Scientist: A proline near the target's N-terminus sits where the antibody's heavy chain (HC) and light chain (LC) both reach it. The target is an antibiotic biosynthesis monooxygenase from Flavobacteriia, and the binder is an Fv, numbered sequentially along each chain.

The target sequence is: MNNLPEKPAYAVLFISEREVDPAPEGYPEMDDATMKEVSTIEGFIGFDVARTGKDGIFISYWRNVKAIEEWKHNKLHKAAKAEGHARWYDAYRTVICKIEHFDDFRRK

The starting Fv is: VH: QVQLQESGPGLVKPSETLSLTCTVSGFSVSDSDWHWVRQAPGKGLEWLGVIYIDGSTDYNTPFTSRLTISVDTSKNQFSLKLSSVTAADTAVYYCARVKRNVLAHWGQGTLVTVSS VL: EIVLTQSPDFQSVTPKEKVTITCRASQSVYYFLHWYQQKPDQSPKLLIKHVDKLESGIPSRFSGSGSGTDFTLTINSLEAEDAATYYCQQYLSLPLTFGQGTKLEIK

Predicted starting complex, target first:
Amino acid sequence: MNNLPEKPAYAVLFISEREVDPAPEGYPEMDDATMKEVSTIEGFIGFDVARTGKDGIFISYWRNVKAIEEWKHNKLHKAAKAEGHARWYDAYRTVICKIEHFDDFRRK
Amino acid sequence: QVQLQESGPGLVKPSETLSLTCTVSGFSVSDSDWHWVRQAPGKGLEWLGVIYIDGSTDYNTPFTSRLTISVDTSKNQFSLKLSSVTAADTAVYYCARVKRNVLAHWGQGTLVTVSS
Amino acid sequence: EIVLTQSPDFQSVTPKEKVTITCRASQSVYYFLHWYQQKPDQSPKLLIKHVDKLESGIPSRFSGSGSGTDFTLTINSLEAEDAATYYCQQYLSLPLTFGQGTKLEIK
């Protein structure tokens, strides 16, 4: 779990079942490319990820809706989503949340 | 365009409070997150903390009990107070502005010496 | 906290040489890694952001590469003005951390 460098106002949840474990062909390369691309979006704050077998939860954290919309229309991201829909995922769910409360704890 | 300038006393006695101000020009202090970083003589860079647009703060673990970062919007400034200083707190102190998840703009730095 | 370890700590270099500085992270920082140059008595200056993106105004002889835990700053054909200390820095997770620095001196 990452200790975010800014308090987010929004979270986008991507919950998925990939078609094969450890990963479909081409998935790791595109996942890496999209991570690099999203890191440069103004208003992207950070992320959390958890994976067990084919199942994954990816949470991205955002300052505002404008940043989420910029990422939604990003050419690389759109290509990755098209590949995911066509090949990589058996199922997925996207949930866009406005954060009403954010609290962090880490034991020293 | 954006200019940051640290100011404050160059000498502070042990056990006292180190107090510094960063004056922001060409940009509103209310419209960004602001960081403090320091560098002991001959040593590397150490991140101290941040104050966010909403006024909340995060401090590096060793400083959580001694450090306060605050904003004065009327003067377009933000500040640092470090209590109970020792010789280990002797350093050049920098203020910095984040842009696109990078500390892109830095002040000149100001040396603070802690000496009896 | 994420520890960044640079290598080497110090290097004496001759102009026109190719110089390579490495930065290793204690855990993946993905692409949230940046490089700074600090000349004597000056504040740090951003050189490279997000691993390999050259900051505006920085000479093209500077480049960066890597991902995850292993990163490299390269200076092709070193100039005398490049004598400085170089720091890597991660912006993935608080606390923000810097490498210990690599000092380059002209021989």
């Amino acid at each position: 779990m990452n200790n975010l460098p800014e308090k987010p106002a929004y979270a986008v949840l991507f919950i998925s079942e990939r078609e094969v474990d450890p990963a479909p062909e081409g998935y790791p390369e595109m996942d890496d490319a999209t991570m690099k691309e999203v890191s440069t979006i103004e208003g992207f704050i950070g992320f959390d990820v958890a994976r067990t077998g084919k199942d994954g939860i990816f949470i991205s954290y955002w300052r505002n809706v404008k940043a989420i919309e910029e990422w939604k229309h990003n050419k690389l991201h759109k290509a990755a989503k098209a590949e995911g829909h066509a090949r990589w995922y058996d199922a997925y769910r996207t949930v866009i949340c406005k954060i009403e409360h954010f609290d962090d704890f880490r034991r020293k | 365009q954006v200019q940051l300038q640290e100011s404050g006393p160059g000498l502070v006695k042990p056990s006292e409070t180190l107090s510094l101000t960063c004056t922001v020009s060409g940009f509103s202090v209310s419209d960004s997150d602001w960081h403090w970083v320091r560098q002991a003589p001959g040593k590397g860079l150490e991140w101290l903390g941040v104050i966010y647009i909403d006024g909340s703060t995060d401090y590096n673990t060793p400083f959580t009990s001694r450090l306060t970062i605050s904003v004065d919007t009327s003067k377009n400034q933000f500040s640092l107070k470090l209590s109970s200083v020792t010789a280990a707190d002797t350093a050049v102190y920098y203020c910095a502005r984040v842009k696109r998840n990078v500390l892109a703009h830095w002040g000149q730095g100001t040396l603070v010496t802690v000496s009896s | 906290e994420i520890v960044l370890t640079q290598s080497p700590d110090f290097q004496s270099v001759t102009p026109k040489e190719k110089v390579t500085i490495t930065c290793r992270a204690s855990q993946s920082v993905y692409y949230f890694l940046h490089w700074y140059q600090q000349k004597p008595d000056q504040s740090p200056k951003l050189l490279i952001k997000h691993v390999d993106k050259l900051e505006s105004g920085i000479p093209s002889r500077f480049s960066g590469s890597g991902s995850g835990t292993d990163f490299t700053l390269t200076i092709n054909s070193l100039e005398a003005e490049d004598a400085a200390t170089y720091y890597c820095q991660q912006y993935l997770s608080l606390p923000l951390t810097f490498g210990q620095g690599t000092k380059l001196e002209i021989k």

Colleague: That is target Pro5, in a site that also includes a helix carrying Asp32 to Thr40 and the loop and strand that follow. Every structure and binding effect we discuss is inferred by computation rather than measured.

Scientist: LC Tyr91, in CDR-L3, rests against that proline. What does Y91I do?

Colleague: It is predicted to be tolerated, and the start remains the running best. Isoleucine only grazes target Pro5, and HC Arg100 loses its hydrogen bond to the target Thr40 backbone. The aromatic ring seems dispensable here.

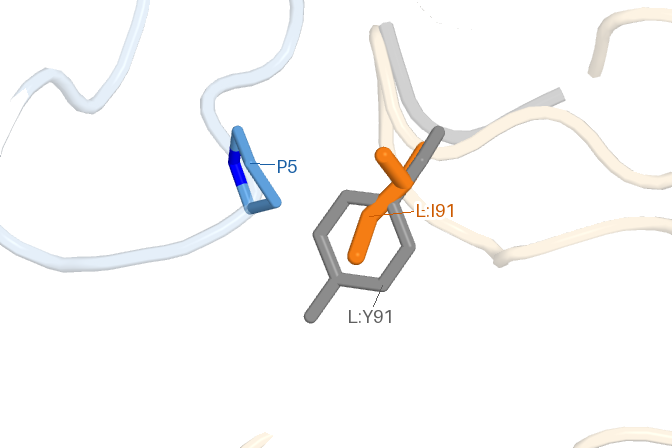
LC Y91I is shown beside target Pro5, with the old side chain gray, the new one orange and target residues blue. Dashes in these pictures mark polar contacts in a single prediction; the text follows the consensus of the predictions, so the two can differ.

Scientist: LC Lys53, in CDR-L2, lightly brushes Lys36 and Thr40 on the target helix. How does K53Y fare?

Colleague: Predicted binding is weaker, so lysine stays. The variant has no reliable modelled pose, which leaves the cause open.

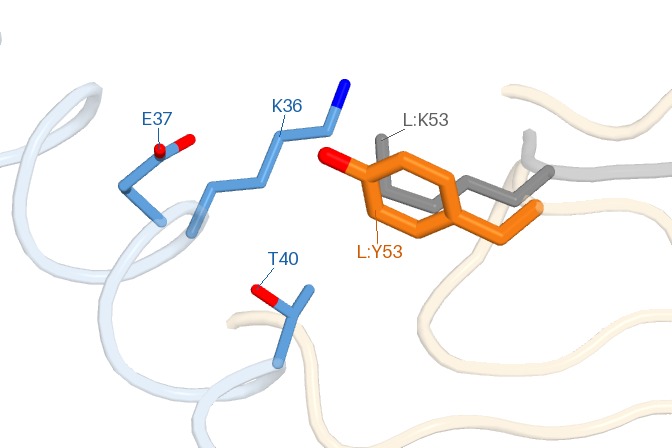
LC K53Y is shown with target Lys36, Glu37 and Thr40.

Scientist: LC Leu94, in CDR-L3, lies against target Leu4 and Pro5, and its backbone hydrogen-bonds to target Asn3. What about L94F?

Colleague: That replacement is expected to hurt and is set aside. A rigid ring may fit this spot less well than leucine, but the pose is too uncertain to show it.

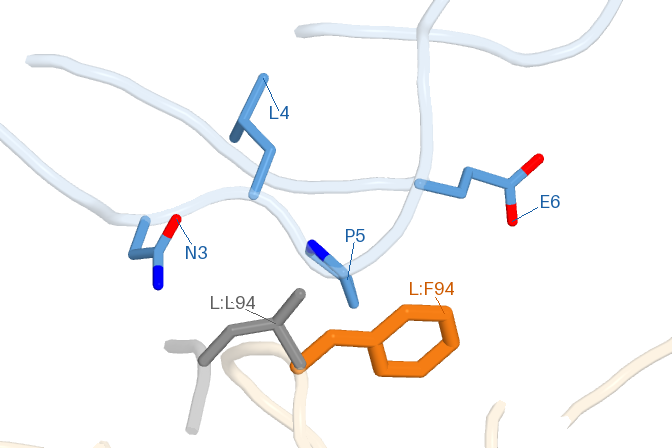
LC L94F is shown with target Asn3, Leu4, Pro5 and Glu6.

Scientist: HC Asp54, in CDR-H2, makes no consistent contact with the target. Does D54E change anything?

Colleague: Predicted affinity is about the same, and the running best stands. The longer side chain just reaches target Lys7, probably too loosely for the opposite charges to matter.

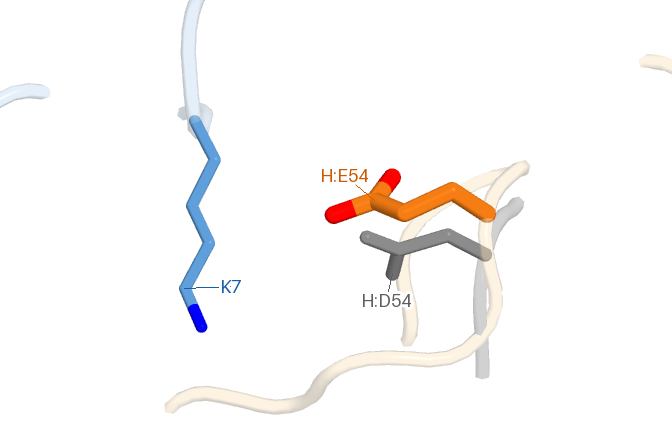
HC D54E is shown with target Lys7.

Scientist: In the same loop, HC Tyr52 hydrogen-bonds to the target Pro5 backbone and leans on Pro5 and Glu6. What happens with Y52R?

Colleague: The modelled interface improves, and this becomes the running best. Arginine keeps the hydrogen bond and the contact with target Glu6. Elsewhere, HC Arg100 gains a salt bridge to target Glu70, while LC Leu92 loses its packing against target Phe47, and LC Leu94 gives up target Leu4 and its backbone-to-backbone bond with Asn3. A positive charge plausibly suits target Glu6, which also has the acidic HC Asp33 nearby.

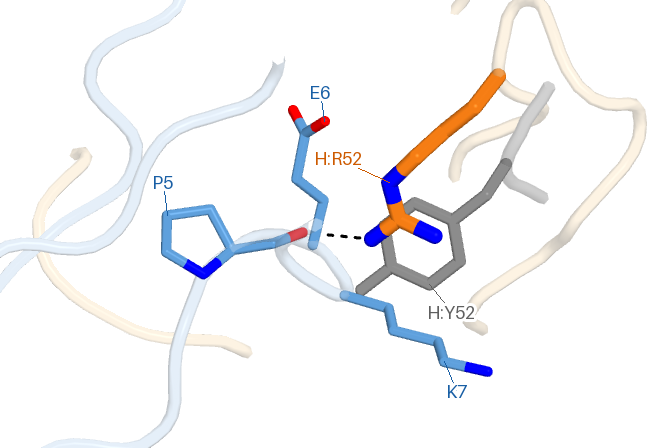
HC Y52R is shown with target Pro5, Glu6 and Lys7.

Scientist: HC Val98, in CDR-H3, has no lasting contact with the target. How does V98K compare with the running best?

Colleague: Predicted affinity increases, so the running best now carries HC Y52R/V98K. The lysine forms a salt bridge with target Glu42, and LC Lys53 settles against target Lys36. The new charge pair apparently outweighs any repulsion from nearby target Arg63.

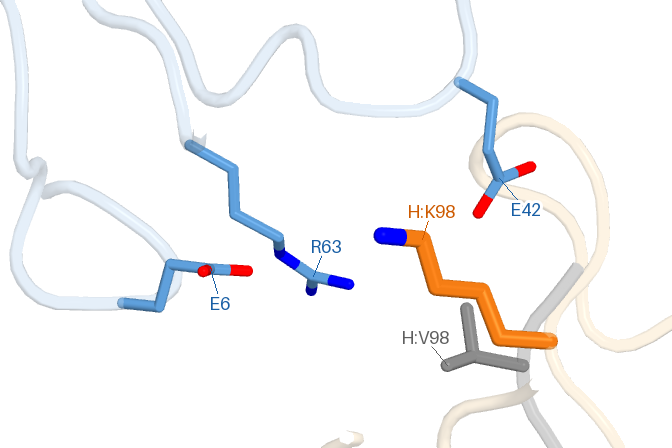
HC V98K is shown with target Glu6, Glu42 and Arg63.

Scientist: HC Arg100, also in CDR-H3, touches target Thr40 and hydrogen-bonds to its backbone. It pairs with target Glu70, while its own backbone bonds to target Glu42. What does R100F do?

Colleague: It is predicted to be damaging, and arginine stays. Only the backbone bond to target Glu42 survives at this position, and LC Lys53 comes away from target Lys36. The likely reason is that phenylalanine supplies neither a charge nor a side-chain hydrogen-bond donor.

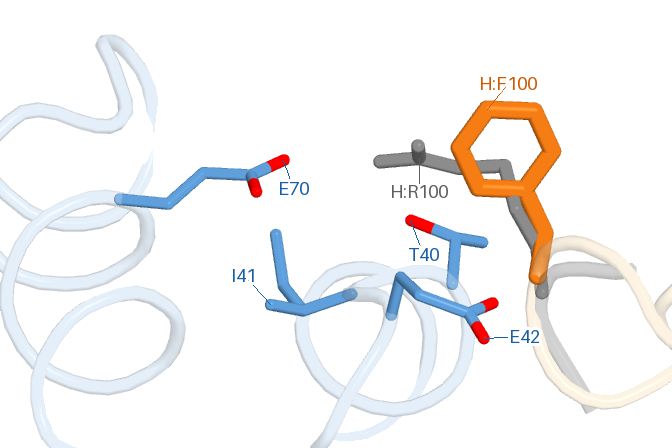
HC R100F is shown with target Thr40, Ile41, Glu42 and Glu70.

Scientist: Its neighbour, HC Lys99, only skims target Glu42. What about K99S?

Colleague: Predicted binding is essentially unchanged, and the replacement is not carried forward. Serine skims target Glu42 too. Simply being near an acid seems to earn this lysine little.

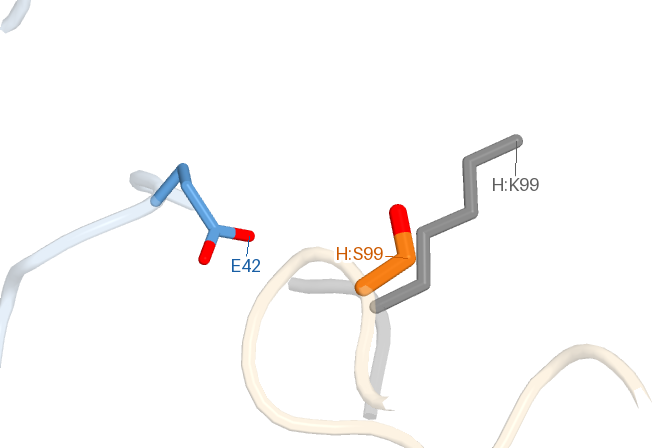
HC K99S is shown with target Glu42.

Scientist: LC Tyr30, in CDR-L1, covers Met35 on the target helix and Phe47 on the target strand. How does Y30L turn out?

Colleague: The modelled interface deteriorates, so tyrosine is retained. Leucine still meets target Phe47 but loses Met35, and LC Ser93 stops packing against target Asn3. The broad ring probably spans this hydrophobic patch better than a shorter aliphatic chain can.

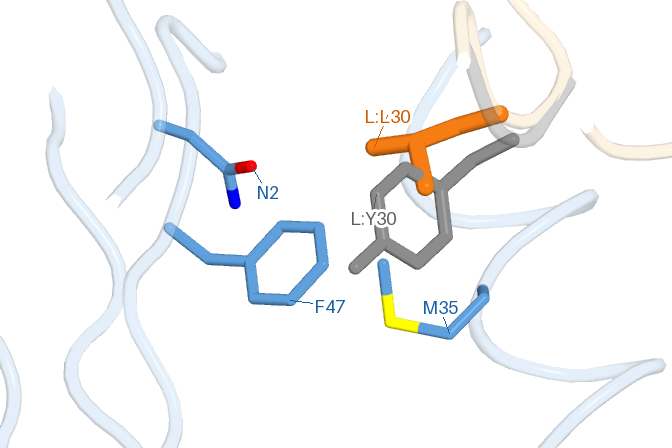
LC Y30L is shown with target Asn2, Met35 and Phe47.

Scientist: This step returns to HC Arg100, with its links to target Thr40, Glu42 and Glu70. What comes of R100L?

Colleague: Predicted affinity decreases sharply, and the running best stands. Leucine keeps just the backbone bond to target Glu42. HC Asn101 gains a hydrogen bond to the target Ile41 backbone, while LC Lys53 loses its contact with target Lys36. A nonpolar chain presumably cannot replace arginine's polar interactions, though the contacts don't explain why leucine fares worse than phenylalanine.

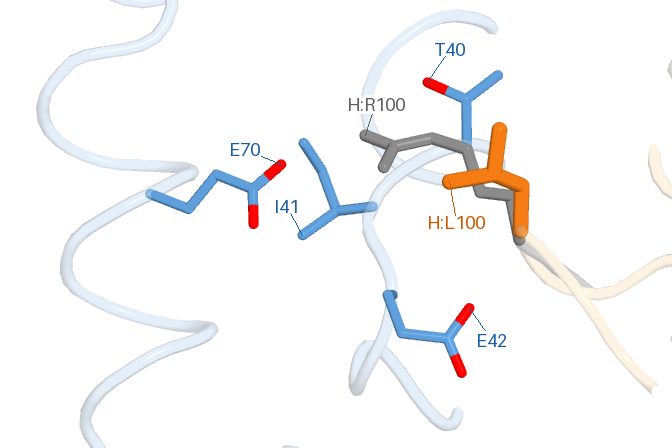
HC R100L is shown with target Thr40, Ile41, Glu42 and Glu70.

Scientist: In the running best, LC Leu94 sits against target Pro5. What is the effect of L94V?

Colleague: It is expected to hurt, so leucine remains. Valine still touches target Pro5, and the contacts offer no clear explanation. With both a larger and a smaller residue disfavoured, leucine's particular shape may matter.

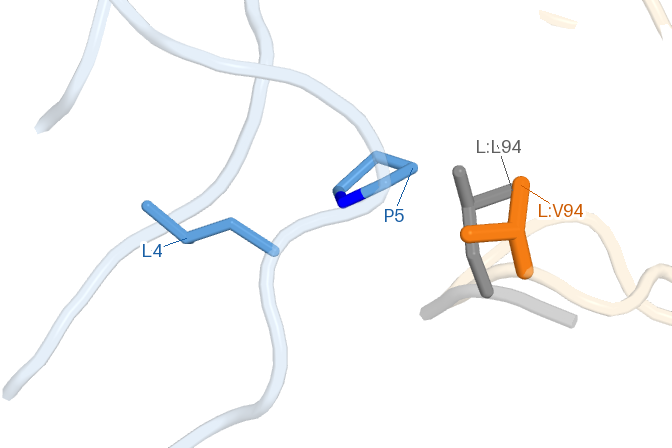
LC L94V is shown with target Leu4 and Pro5.

Scientist: HC Asn101, in CDR-H3, hydrogen-bonds to the backbone of target Ser39 and Phe44. How does N101D fare?

Colleague: Predicted binding is much weaker, and the replacement is dropped. Aspartate holds no stable target contact. HC Arg52 loses its packing and salt bridge with target Glu6, and HC Asp33 its salt bridge with target Arg63. New contacts from HC Asp54 and Ser56 to target Lys7, and from LC Tyr91 to target Pro5, do not compensate. Asparagine's amide can donate hydrogen bonds to backbone carbonyls, whereas aspartate cannot, and that probably matters more than their similar shape.

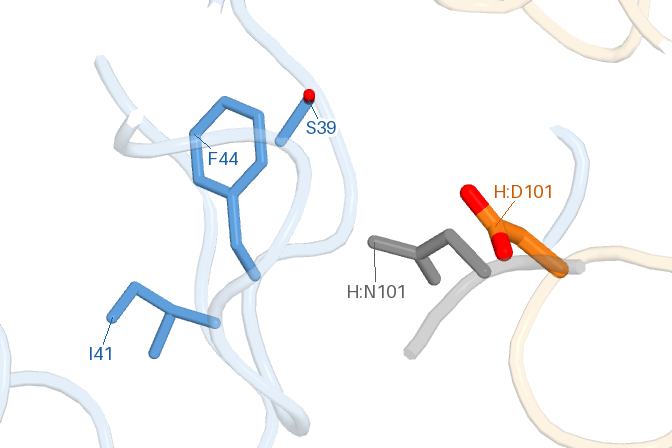
HC N101D is shown with target Ser39, Ile41 and Phe44.

Scientist: LC His50, in CDR-L2, lies against target Ser39 and Thr40 and hydrogen-bonds to the Ser39 backbone. What about H50E?

Colleague: The modelled interface deteriorates markedly, so histidine stays. Glutamate makes only glancing contact with target Lys36, Ser39 and Thr40. The C-terminal end of a helix exposes carbonyl oxygens, which likely suit a hydrogen-bond donor and disfavour a negative charge.

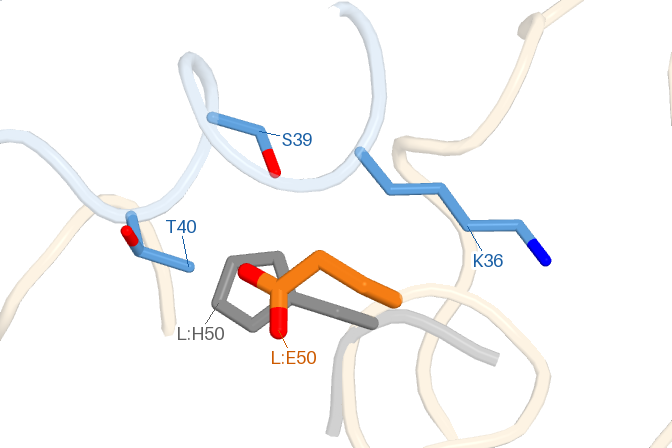
LC H50E is shown with target Lys36, Ser39 and Thr40.

Scientist: HC Lys98 pairs with target Glu42 and lies near target Arg63. What does K98S do?

Colleague: Predicted affinity decreases, and lysine is kept. Serine has no persistent target contact. HC Arg100 loses its bonds to target Glu42 and Glu70, and HC Asn101 its bond to target Ser39, despite gains such as HC Lys99 meeting target Glu42. Serine and valine both lack lysine's reach and charge, which suggests that the salt bridge is what counts.

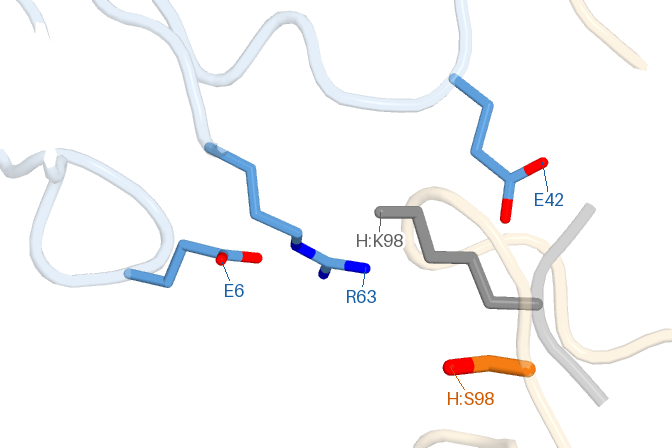
HC K98S is shown with target Glu6, Glu42 and Arg63.

Scientist: Where HC Arg100 engages target Thr40, Glu42 and Glu70, what happens with R100Y?

Colleague: This step is predicted to be damaging, leaving the running best as it is. Tyrosine keeps the backbone bond to target Glu42 and rests against that residue, but the links to target Thr40 and Glu70 vanish, as does the contact of LC Lys53 with target Lys36. Its hydroxyl apparently cannot stand in for a charged guanidinium group.

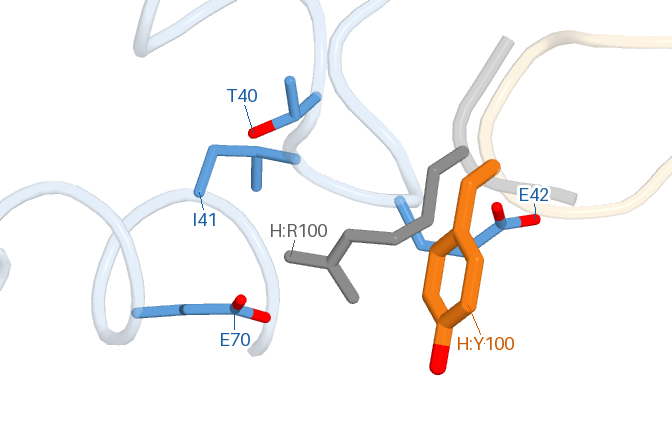
HC R100Y is shown with target Thr40, Ile41, Glu42 and Glu70.

Scientist: LC Leu92, in CDR-L3, now makes only faint contact with target Asn2, Asn3 and Pro5. How does L92Q compare?

Colleague: It is predicted to be advantageous and joins the running best. Glutamine hydrogen-bonds to the target Asn3 backbone, and LC Tyr30 gains a hydrogen bond to target Asn2, although LC Lys53 leaves target Lys36. An amide seems to suit this polar stretch better than a loosely seated leucine.

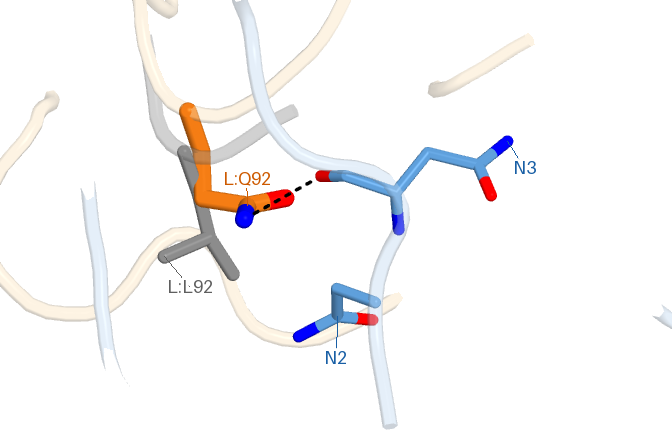
LC L92Q is shown with target Asn2 and Asn3.

Scientist: Which design is best overall?

Colleague: The one with HC Y52R/V98K and LC L92Q. Its predicted binding is much stronger than that of the start, and its interface is modelled with confidence.

Its sequence is: VH: QVQLQESGPGLVKPSETLSLTCTVSGFSVSDSDWHWVRQAPGKGLEWLGVIRIDGSTDYNTPFTSRLTISVDTSKNQFSLKLSSVTAADTAVYYCARKKRNVLAHWGQGTLVTVSS VL: EIVLTQSPDFQSVTPKEKVTITCRASQSVYYFLHWYQQKPDQSPKLLIKHVDKLESGIPSRFSGSGSGTDFTLTINSLEAEDAATYYCQQYQSLPLTFGQGTKLEIK

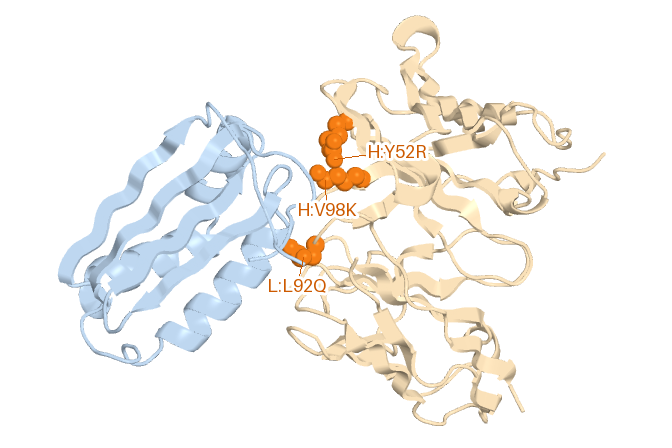
The whole final complex is shown with the target pale blue, the binder pale orange, and the side chains from HC Y52R/V98K and LC L92Q as orange spheres.

Scientist: So what does this target want from a binder?

Colleague: The predictions favour long, positive side chains that reach its glutamates: HC Arg52 at target Glu6, HC Lys98 bridging target Glu6 and Glu42, and HC Arg100 at target Glu70. They also favour hydrogen-bond donors facing the target backbone, with HC Asn101 and LC His50 around target Ser39 and LC Gln92 at target Asn3.

Packing calls for an aromatic ring at LC position 30, against target Phe47, and leucine at LC position 94, against target Pro5. LC Tyr31, Phe32 and Asp52 also line the target helix, though no step tests them. LC position 91 and HC positions 54 and 99 each tolerate the replacement tried.

The predictions argue against tyrosine at LC position 53, short neutral residues at HC position 98, and aromatic residues at HC position 100. They weigh most heavily against leucine at HC position 100 and against acids in place of the donors at HC position 101 and LC position 50.